# Reading a nanobody interface on an XRE family regulator

The surface covered here is a patchwork of helices and loops, including the C-terminal tail, on an XRE family transcriptional regulator from Bifidobacterium. The binder is a nanobody (VHH), with three variable loops, CDR1 to CDR3, on a framework. All structures and binding effects are computed rather than measured, and they may be mistaken.

Target sequence: MTYENPVKDITTERIAELLKQRSITQMQYAEVLNVSQPVVSDKLAGKIVFTSKDIKKTAISLGVTTDYLFGLTDDANVIGKESYL

Starting nanobody: QVQLQESGGGLVQAGGSLRLSCAASERISSRYVMGWFRQAPGREREFLAQIFVPLGITYYAESVKDRTTISRDNAKNTVYLEMNNLNADDTGIYFCAAIDLFDDDFSGEYQYWGQGTQVTVSS

Residues are numbered sequentially along each chain, not by an antibody scheme. Every mutation is in the nanobody, and each mutant is compared with the template, the best design up to that point.

## The target's helical face

Problem: What does L101I, which moves a side-chain branch in CDR3, do to the starting design?

Solution: The rank is about the same, so Leu101 stays. Leucine packs against target Lys57 and Ile60, while isoleucine keeps only Ile60. New backbone hydrogen bonds from binder Gly108 and Tyr110 to target Tyr84 and Glu82 may offset that.

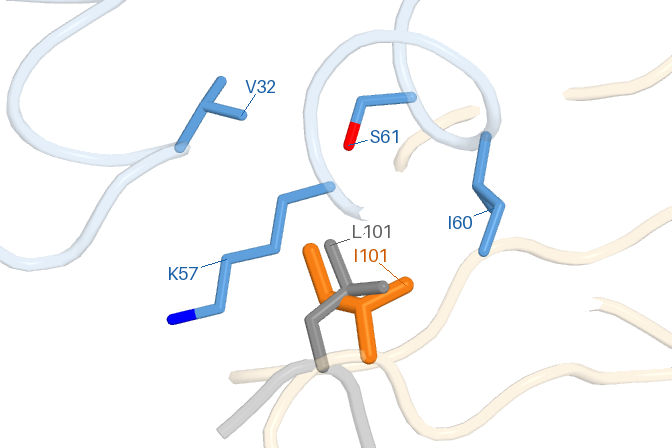
L101I near target Lys57 and Ile60, with the old side chain gray, the new one orange and target residues blue. Throughout, dashed lines are the polar contacts of just the one model drawn; the text goes by what most predictions agree on, which may be fewer bonds.

Problem: How does I57W, a much larger side chain in CDR2, fare?

Solution: It gives a predicted gain and becomes the template. Isoleucine only grazes the target, whereas tryptophan lies against target Ile24, Val32, Ser61 and Leu62. Its broad ring probably covers a largely nonpolar patch that isoleucine cannot span. Binder Tyr59 also gains hydrogen bonds to target Arg22 and the Leu62 backbone.

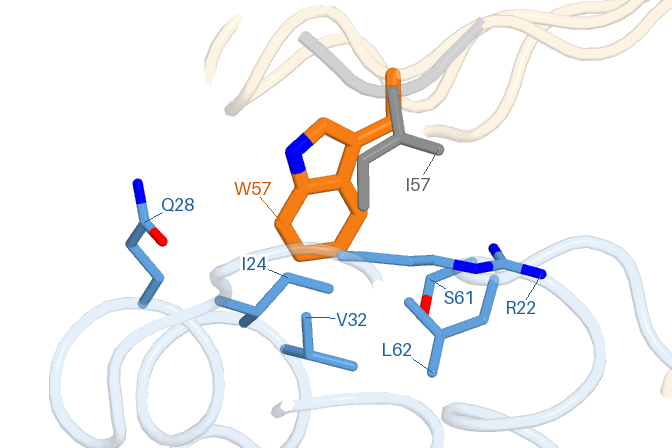
I57W with target Ile24, Val32, Ser61 and Leu62.

## CDR3, from the target's lysines to its tail

Problem: What follows from E109M, which makes an acidic CDR3 residue nonpolar?

Solution: No gain or loss is predicted, and the template stands. The side chain trades target Ser83 for Tyr84, a reasonable partner for methionine. However, framework Phe37 loses its packing on target Glu82, and framework Arg45 its salt bridge there, which may cancel any benefit.

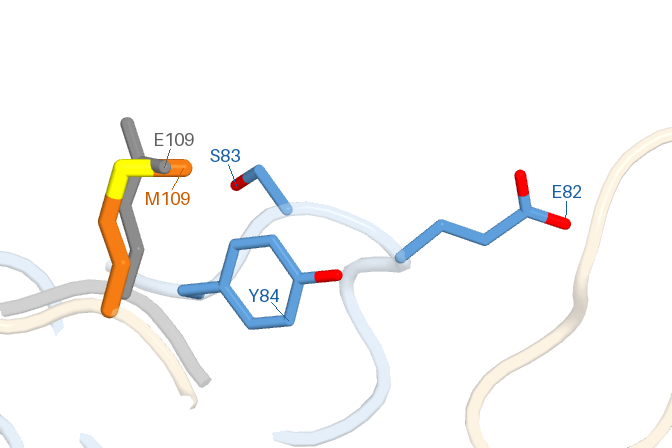
E109M beside target Glu82, Ser83 and Tyr84.

Problem: Does D103N, which removes a CDR3 charge, matter?

Solution: The mutant ranks level with the template and is set aside. Asp103 only brushes target Lys53, and asparagine has no steady partner, so this side chain seems to contribute little.

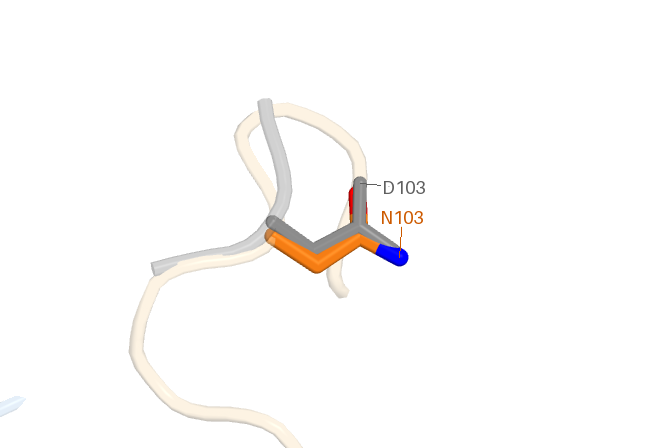
D103N, with no target residue close enough to draw.

Problem: What happens when F102D replaces a CDR3 ring with a small acid?

Solution: The mutant ranks higher and takes over as the template. Phenylalanine packs on target Asn34, while aspartate sits only loosely near Asn34 and Lys57. Binder Arg31 in CDR1 now hydrogen-bonds to Asn34 and forms a salt bridge with target Glu31, although framework Trp113 loses contact with target Glu82. The gain may come from making room for Arg31 and placing a negative charge near a lysine.

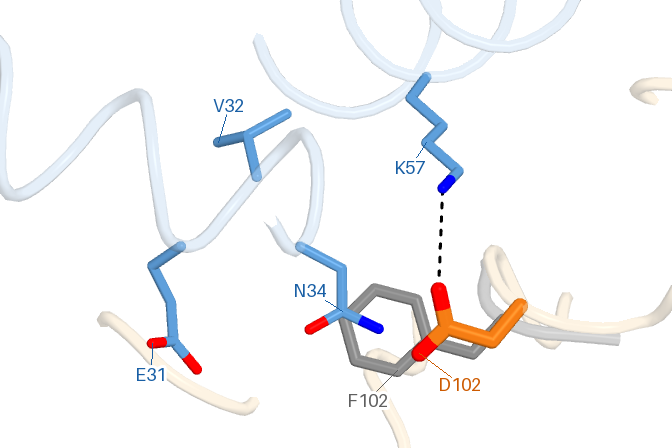
F102D among target Glu31, Asn34 and Lys57.

Problem: How does Y110M, exchanging a CDR3 ring for a flexible chain, compare?

Solution: Its rank is essentially unchanged, and Tyr110 is retained. Tyrosine rests on target Glu82, while methionine scarcely reaches Tyr84. Framework Phe47 also leaves target Gly80. These contacts appear dispensable.

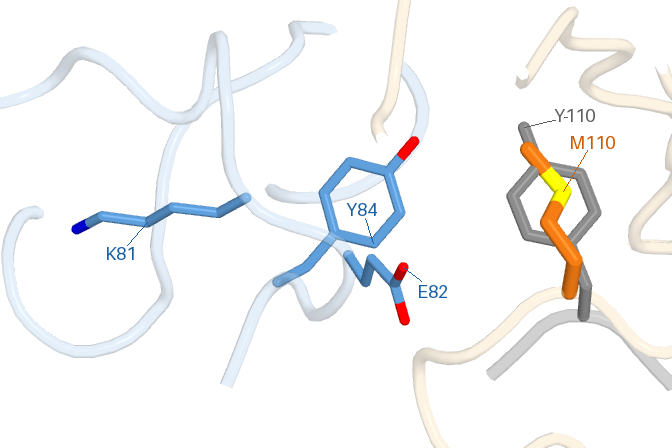
Y110M near target Glu82 and Tyr84.

Problem: What does L101I do in a template that carries Trp57 and Asp102?

Solution: This time it brings a predicted gain and is kept. Both side chains pack on target Lys57 and Ile60, so the contact changes lie elsewhere. Binder Arg31 gives up its Glu31 salt bridge and Asn34 contacts for a hydrogen bond to the target's Val32 backbone, ending up near the like-charged Lys57. Binder Tyr110 gains a hydrogen bond to target Tyr84. This mixed exchange does not clearly explain the gain, but a mutation's effect can evidently depend on its background.

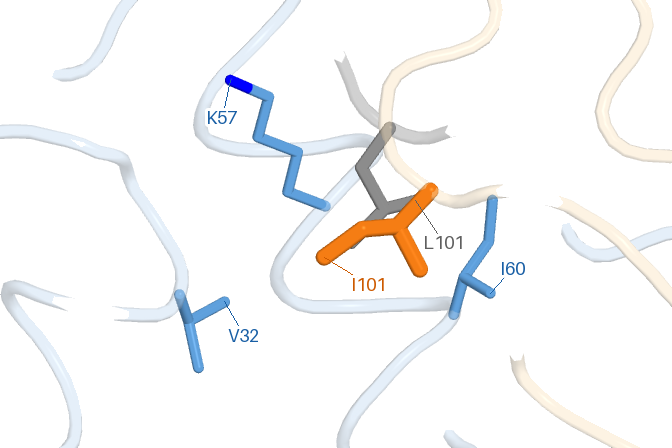
L101I with target Val32, Lys57 and Ile60.

## Around the target's Lys57 and Leu62

Problem: Where does Y59N, a shorter polar residue in CDR2, rank?

Solution: It ranks higher, and Asn59 joins the template. By this stage Tyr59 has lost its earlier hydrogen bonds and merely skims target Gly63. Asparagine bonds to the target's Leu62 backbone, suggesting that a compact amide suits this spot at the end of the helix.

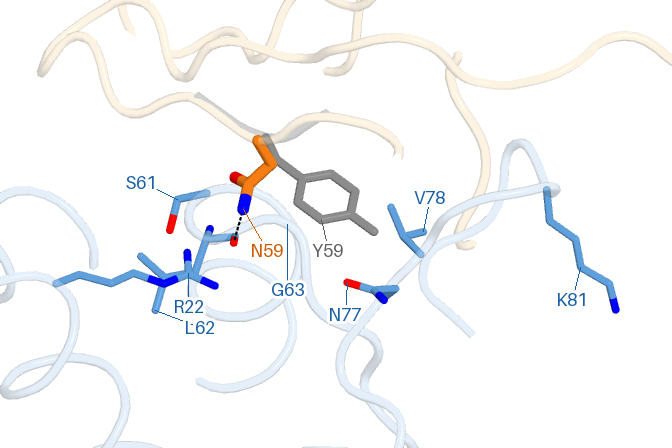
Y59N near target Arg22, Leu62 and Gly63.

Problem: What is the effect of D102E, lengthening the CDR3 acid by one carbon?

Solution: The result is a predicted loss, so Asp102 remains. In the current template aspartate forms a salt bridge with target Lys57, and glutamate does too. However, binder Arg31 loses its hydrogen bonds to the backbone of target Glu31 and Val32. The longer acid may disturb that neighbour, so charge alone seems insufficient.

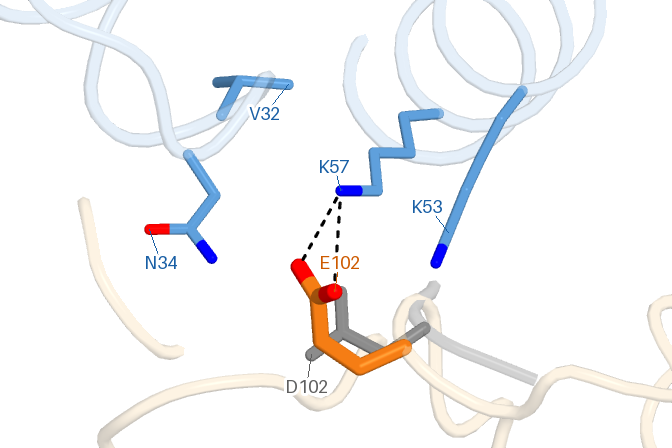
D102E beside target Val32, Asn34 and Lys57.

Problem: How does I101T, keeping the branch in CDR3 but adding a hydroxyl, turn out?

Solution: It ranks far lower and is dropped. Isoleucine packs against target Lys57 and Ile60, which the smaller threonine hardly reaches, and binder Arg31 again loses its bonds to the target backbone. Ile60 and the hydrocarbon stem of Lys57 probably need the nonpolar bulk that leucine or isoleucine supplies.

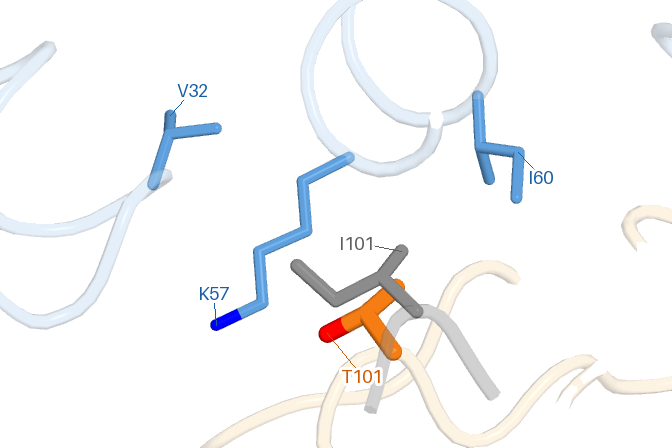
I101T facing target Lys57 and Ile60.

Problem: What comes of F106W, a larger aromatic in CDR3?

Solution: The ranking barely moves, and Phe106 stays. Both rings pack on target Lys56, but tryptophan exchanges Ile60 for Thr66 and Leu85, apparently an even trade.

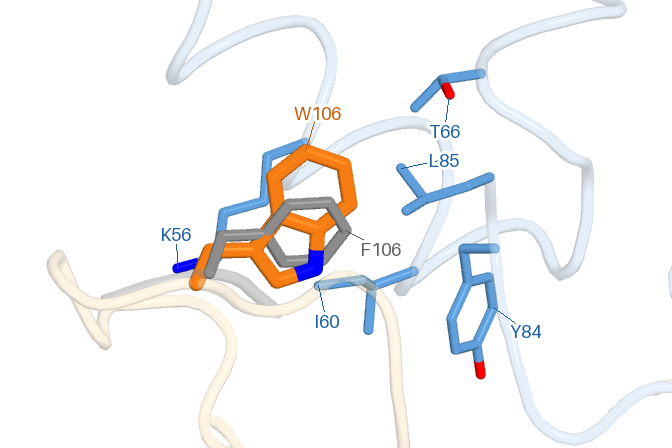
F106W among target Lys56, Ile60, Thr66 and Leu85.

Problem: What does W57I, restoring the original CDR2 residue, do now?

Solution: A predicted loss follows, and the template keeps Trp57. Isoleucine holds target Ile24 and Leu62 but lets go of Gln28, Val32 and Ser61. Small additions elsewhere, including a backbone bond from binder Asp103 to target Lys56, do not compensate. The reversal supports the idea that this patch rewards broad coverage.

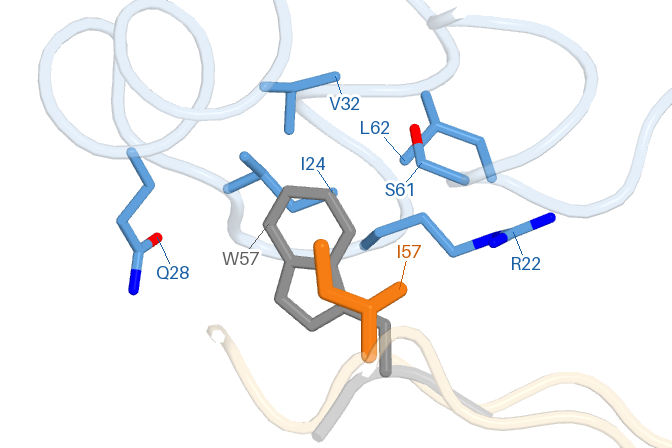
W57I with target Ile24, Gln28, Val32, Ser61 and Leu62.

## The target's tail and the adjoining helix

Problem: How does E109N, a shorter, neutral residue in CDR3, compare?

Solution: It ties with the template and is not adopted. Packing on target Ser83 becomes a hydrogen bond, and the backbones of binder Asp103 and Asp105 bond to target Lys56. Such bonds may add little where water can satisfy the same groups.

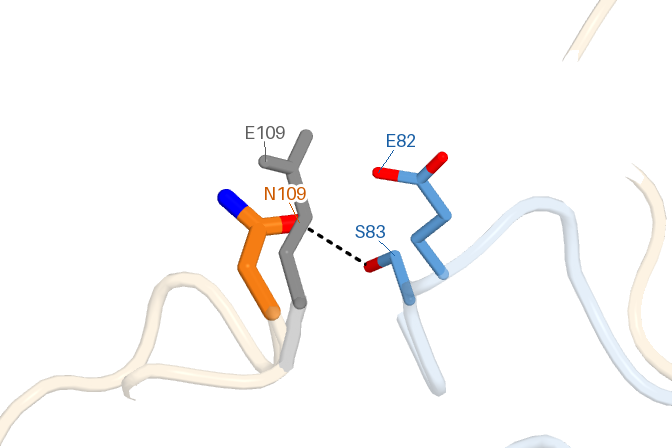
E109N beside target Glu82 and Ser83.

Problem: What happens when V33Y in CDR1 and G108F in CDR3 add aromatic rings together?

Solution: The predicted loss is large, and both mutations are discarded. In the template, Val33 packs on target Ile60, while the Gly108 backbone hydrogen-bonds to target Ser83 and Tyr84. The mutant cannot be placed reliably on the target, so its contacts are unknown. Crowding is plausible at either site, but neither mutation can be singled out.

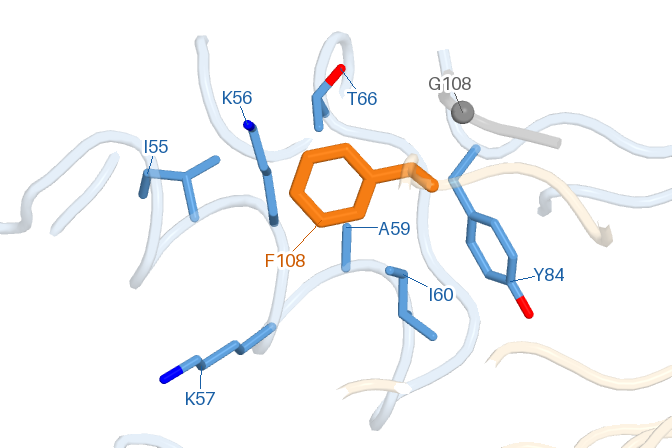
G108F, with the mutant laid onto the earlier design's pose, near target Lys56, Ile60 and Tyr84.

Problem: Does E109D, shortening this CDR3 acid, change anything?

Solution: The mutant ranks about the same, leaving Glu109 in place. Aspartate hydrogen-bonds to target Ser83, and framework Phe47 shifts from target Ile79 to Val78. With methionine and asparagine also neutral, position 109 looks tolerant.

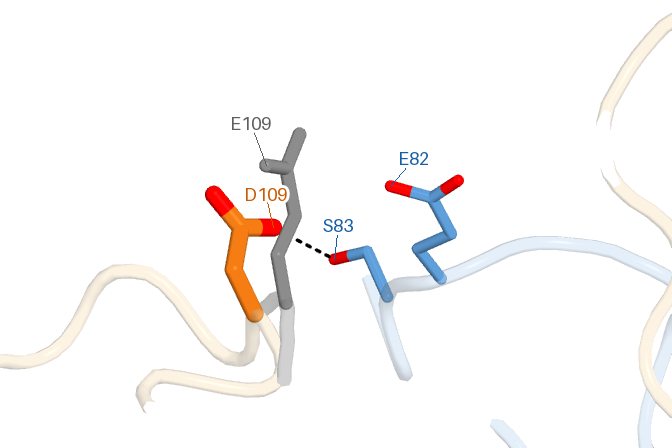
E109D beside target Glu82 and Ser83.

Problem: What does F106Y achieve by adding a hydroxyl to the CDR3 ring?

Solution: It ranks neither higher nor lower, so Phe106 is retained. Tyrosine keeps target Lys56 but leaves Ile60, packing instead on Ser52 and Lys53 and hydrogen-bonding to Ser52. Every aromatic tried here rests on Lys56, which may be the contact that matters.

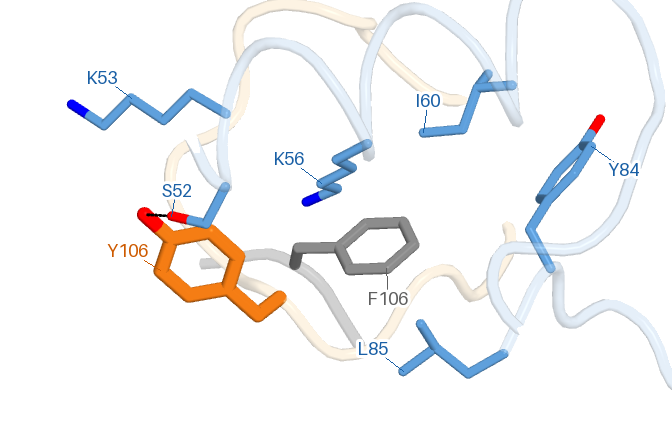
F106Y with target Ser52, Lys53, Lys56 and Ile60.

## The target's Val32 and Ser61

Problem: How does F52H, a smaller and more polar ring in CDR2, fare?

Solution: It ranks far lower and is rejected. Phenylalanine spans target Val32 and Ser61, whereas histidine keeps only Ser61. Binder Arg31 also loses its bonds to the target backbone, and extra contacts from binder Phe106 do not make up the difference. Val32 probably needs cover from a larger, less polar ring.

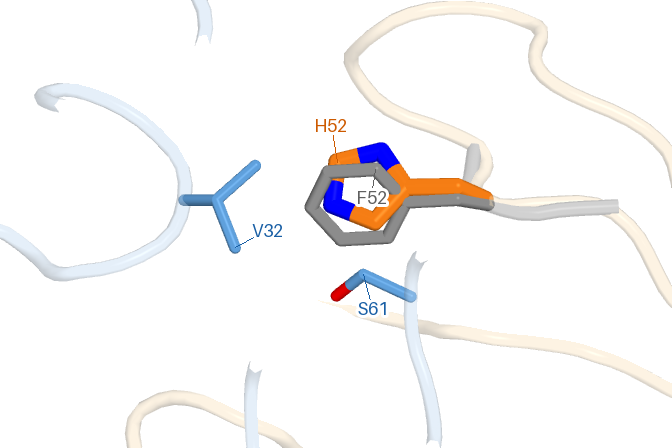
F52H beside target Val32 and Ser61.

Problem: What results from combining F52Y in CDR2 with Y110M in CDR3?

Solution: The pair yields a predicted gain, and both enter the template. Tyr52 preserves the packing on target Val32 and Ser61 and adds a hydrogen bond to target Glu31. Met110 gives up tyrosine's packing and hydrogen bonds with target Glu82 and Tyr84. Meanwhile, the backbones of binder Ile101 and Asp103 bond to target Lys56, and binder Phe106 reaches Tyr84. Tyr52 is a tempting explanation because Y110M was neutral earlier, but that was in another background, so the credit belongs to the pair.

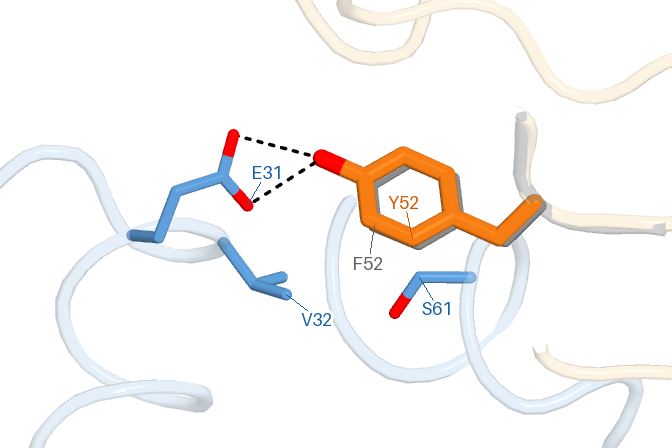
F52Y with target Glu31, Val32 and Ser61.

## What the target wants from a binder

The best design carries F52Y, I57W, Y59N, L101I, F102D and Y110M. It ranks far higher than the starting nanobody, and its interface is predicted with confidence.

Final nanobody: QVQLQESGGGLVQAGGSLRLSCAASERISSRYVMGWFRQAPGREREFLAQIYVPLGWTNYAESVKDRTTISRDNAKNTVYLEMNNLNADDTGIYFCAAIDIDDDDFSGEMQYWGQGTQVTVSS

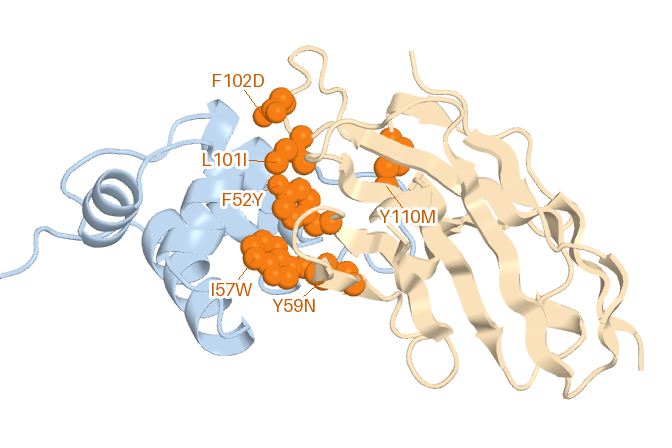
The final complex, with the target pale blue, the binder pale orange and side chains that differ from the start as orange spheres.

The predictions favor broad cover of the target's nonpolar patches. Binder position 57 does better with tryptophan, spanning target Ile24, Val32 and Leu62. Position 52 suits phenylalanine or tyrosine over target Val32 and Ser61, and position 101 needs a bulky aliphatic residue, here isoleucine, against target Lys57 and Ile60.

Around these, the predictions favor short polar side chains: binder Asp102 opposite target Lys57 and Asn59 at the target's Leu62 backbone. Binder Arg31's bonds to the target backbone vanish in several lower-ranking mutants and look worth preserving. In the final model, binder Val33 packs on target Ile60, while Gly108 and framework Phe37 and Arg45 hold the target's tail.

Binder positions 103, 109 and 110 tolerate the substitutions tried, and 106 accepts phenylalanine, tyrosine or tryptophan. The predictions argue against histidine at 52, isoleucine at 57, threonine at 101, phenylalanine or glutamate in place of Asp102, and bulky rings at 33 and 108 together.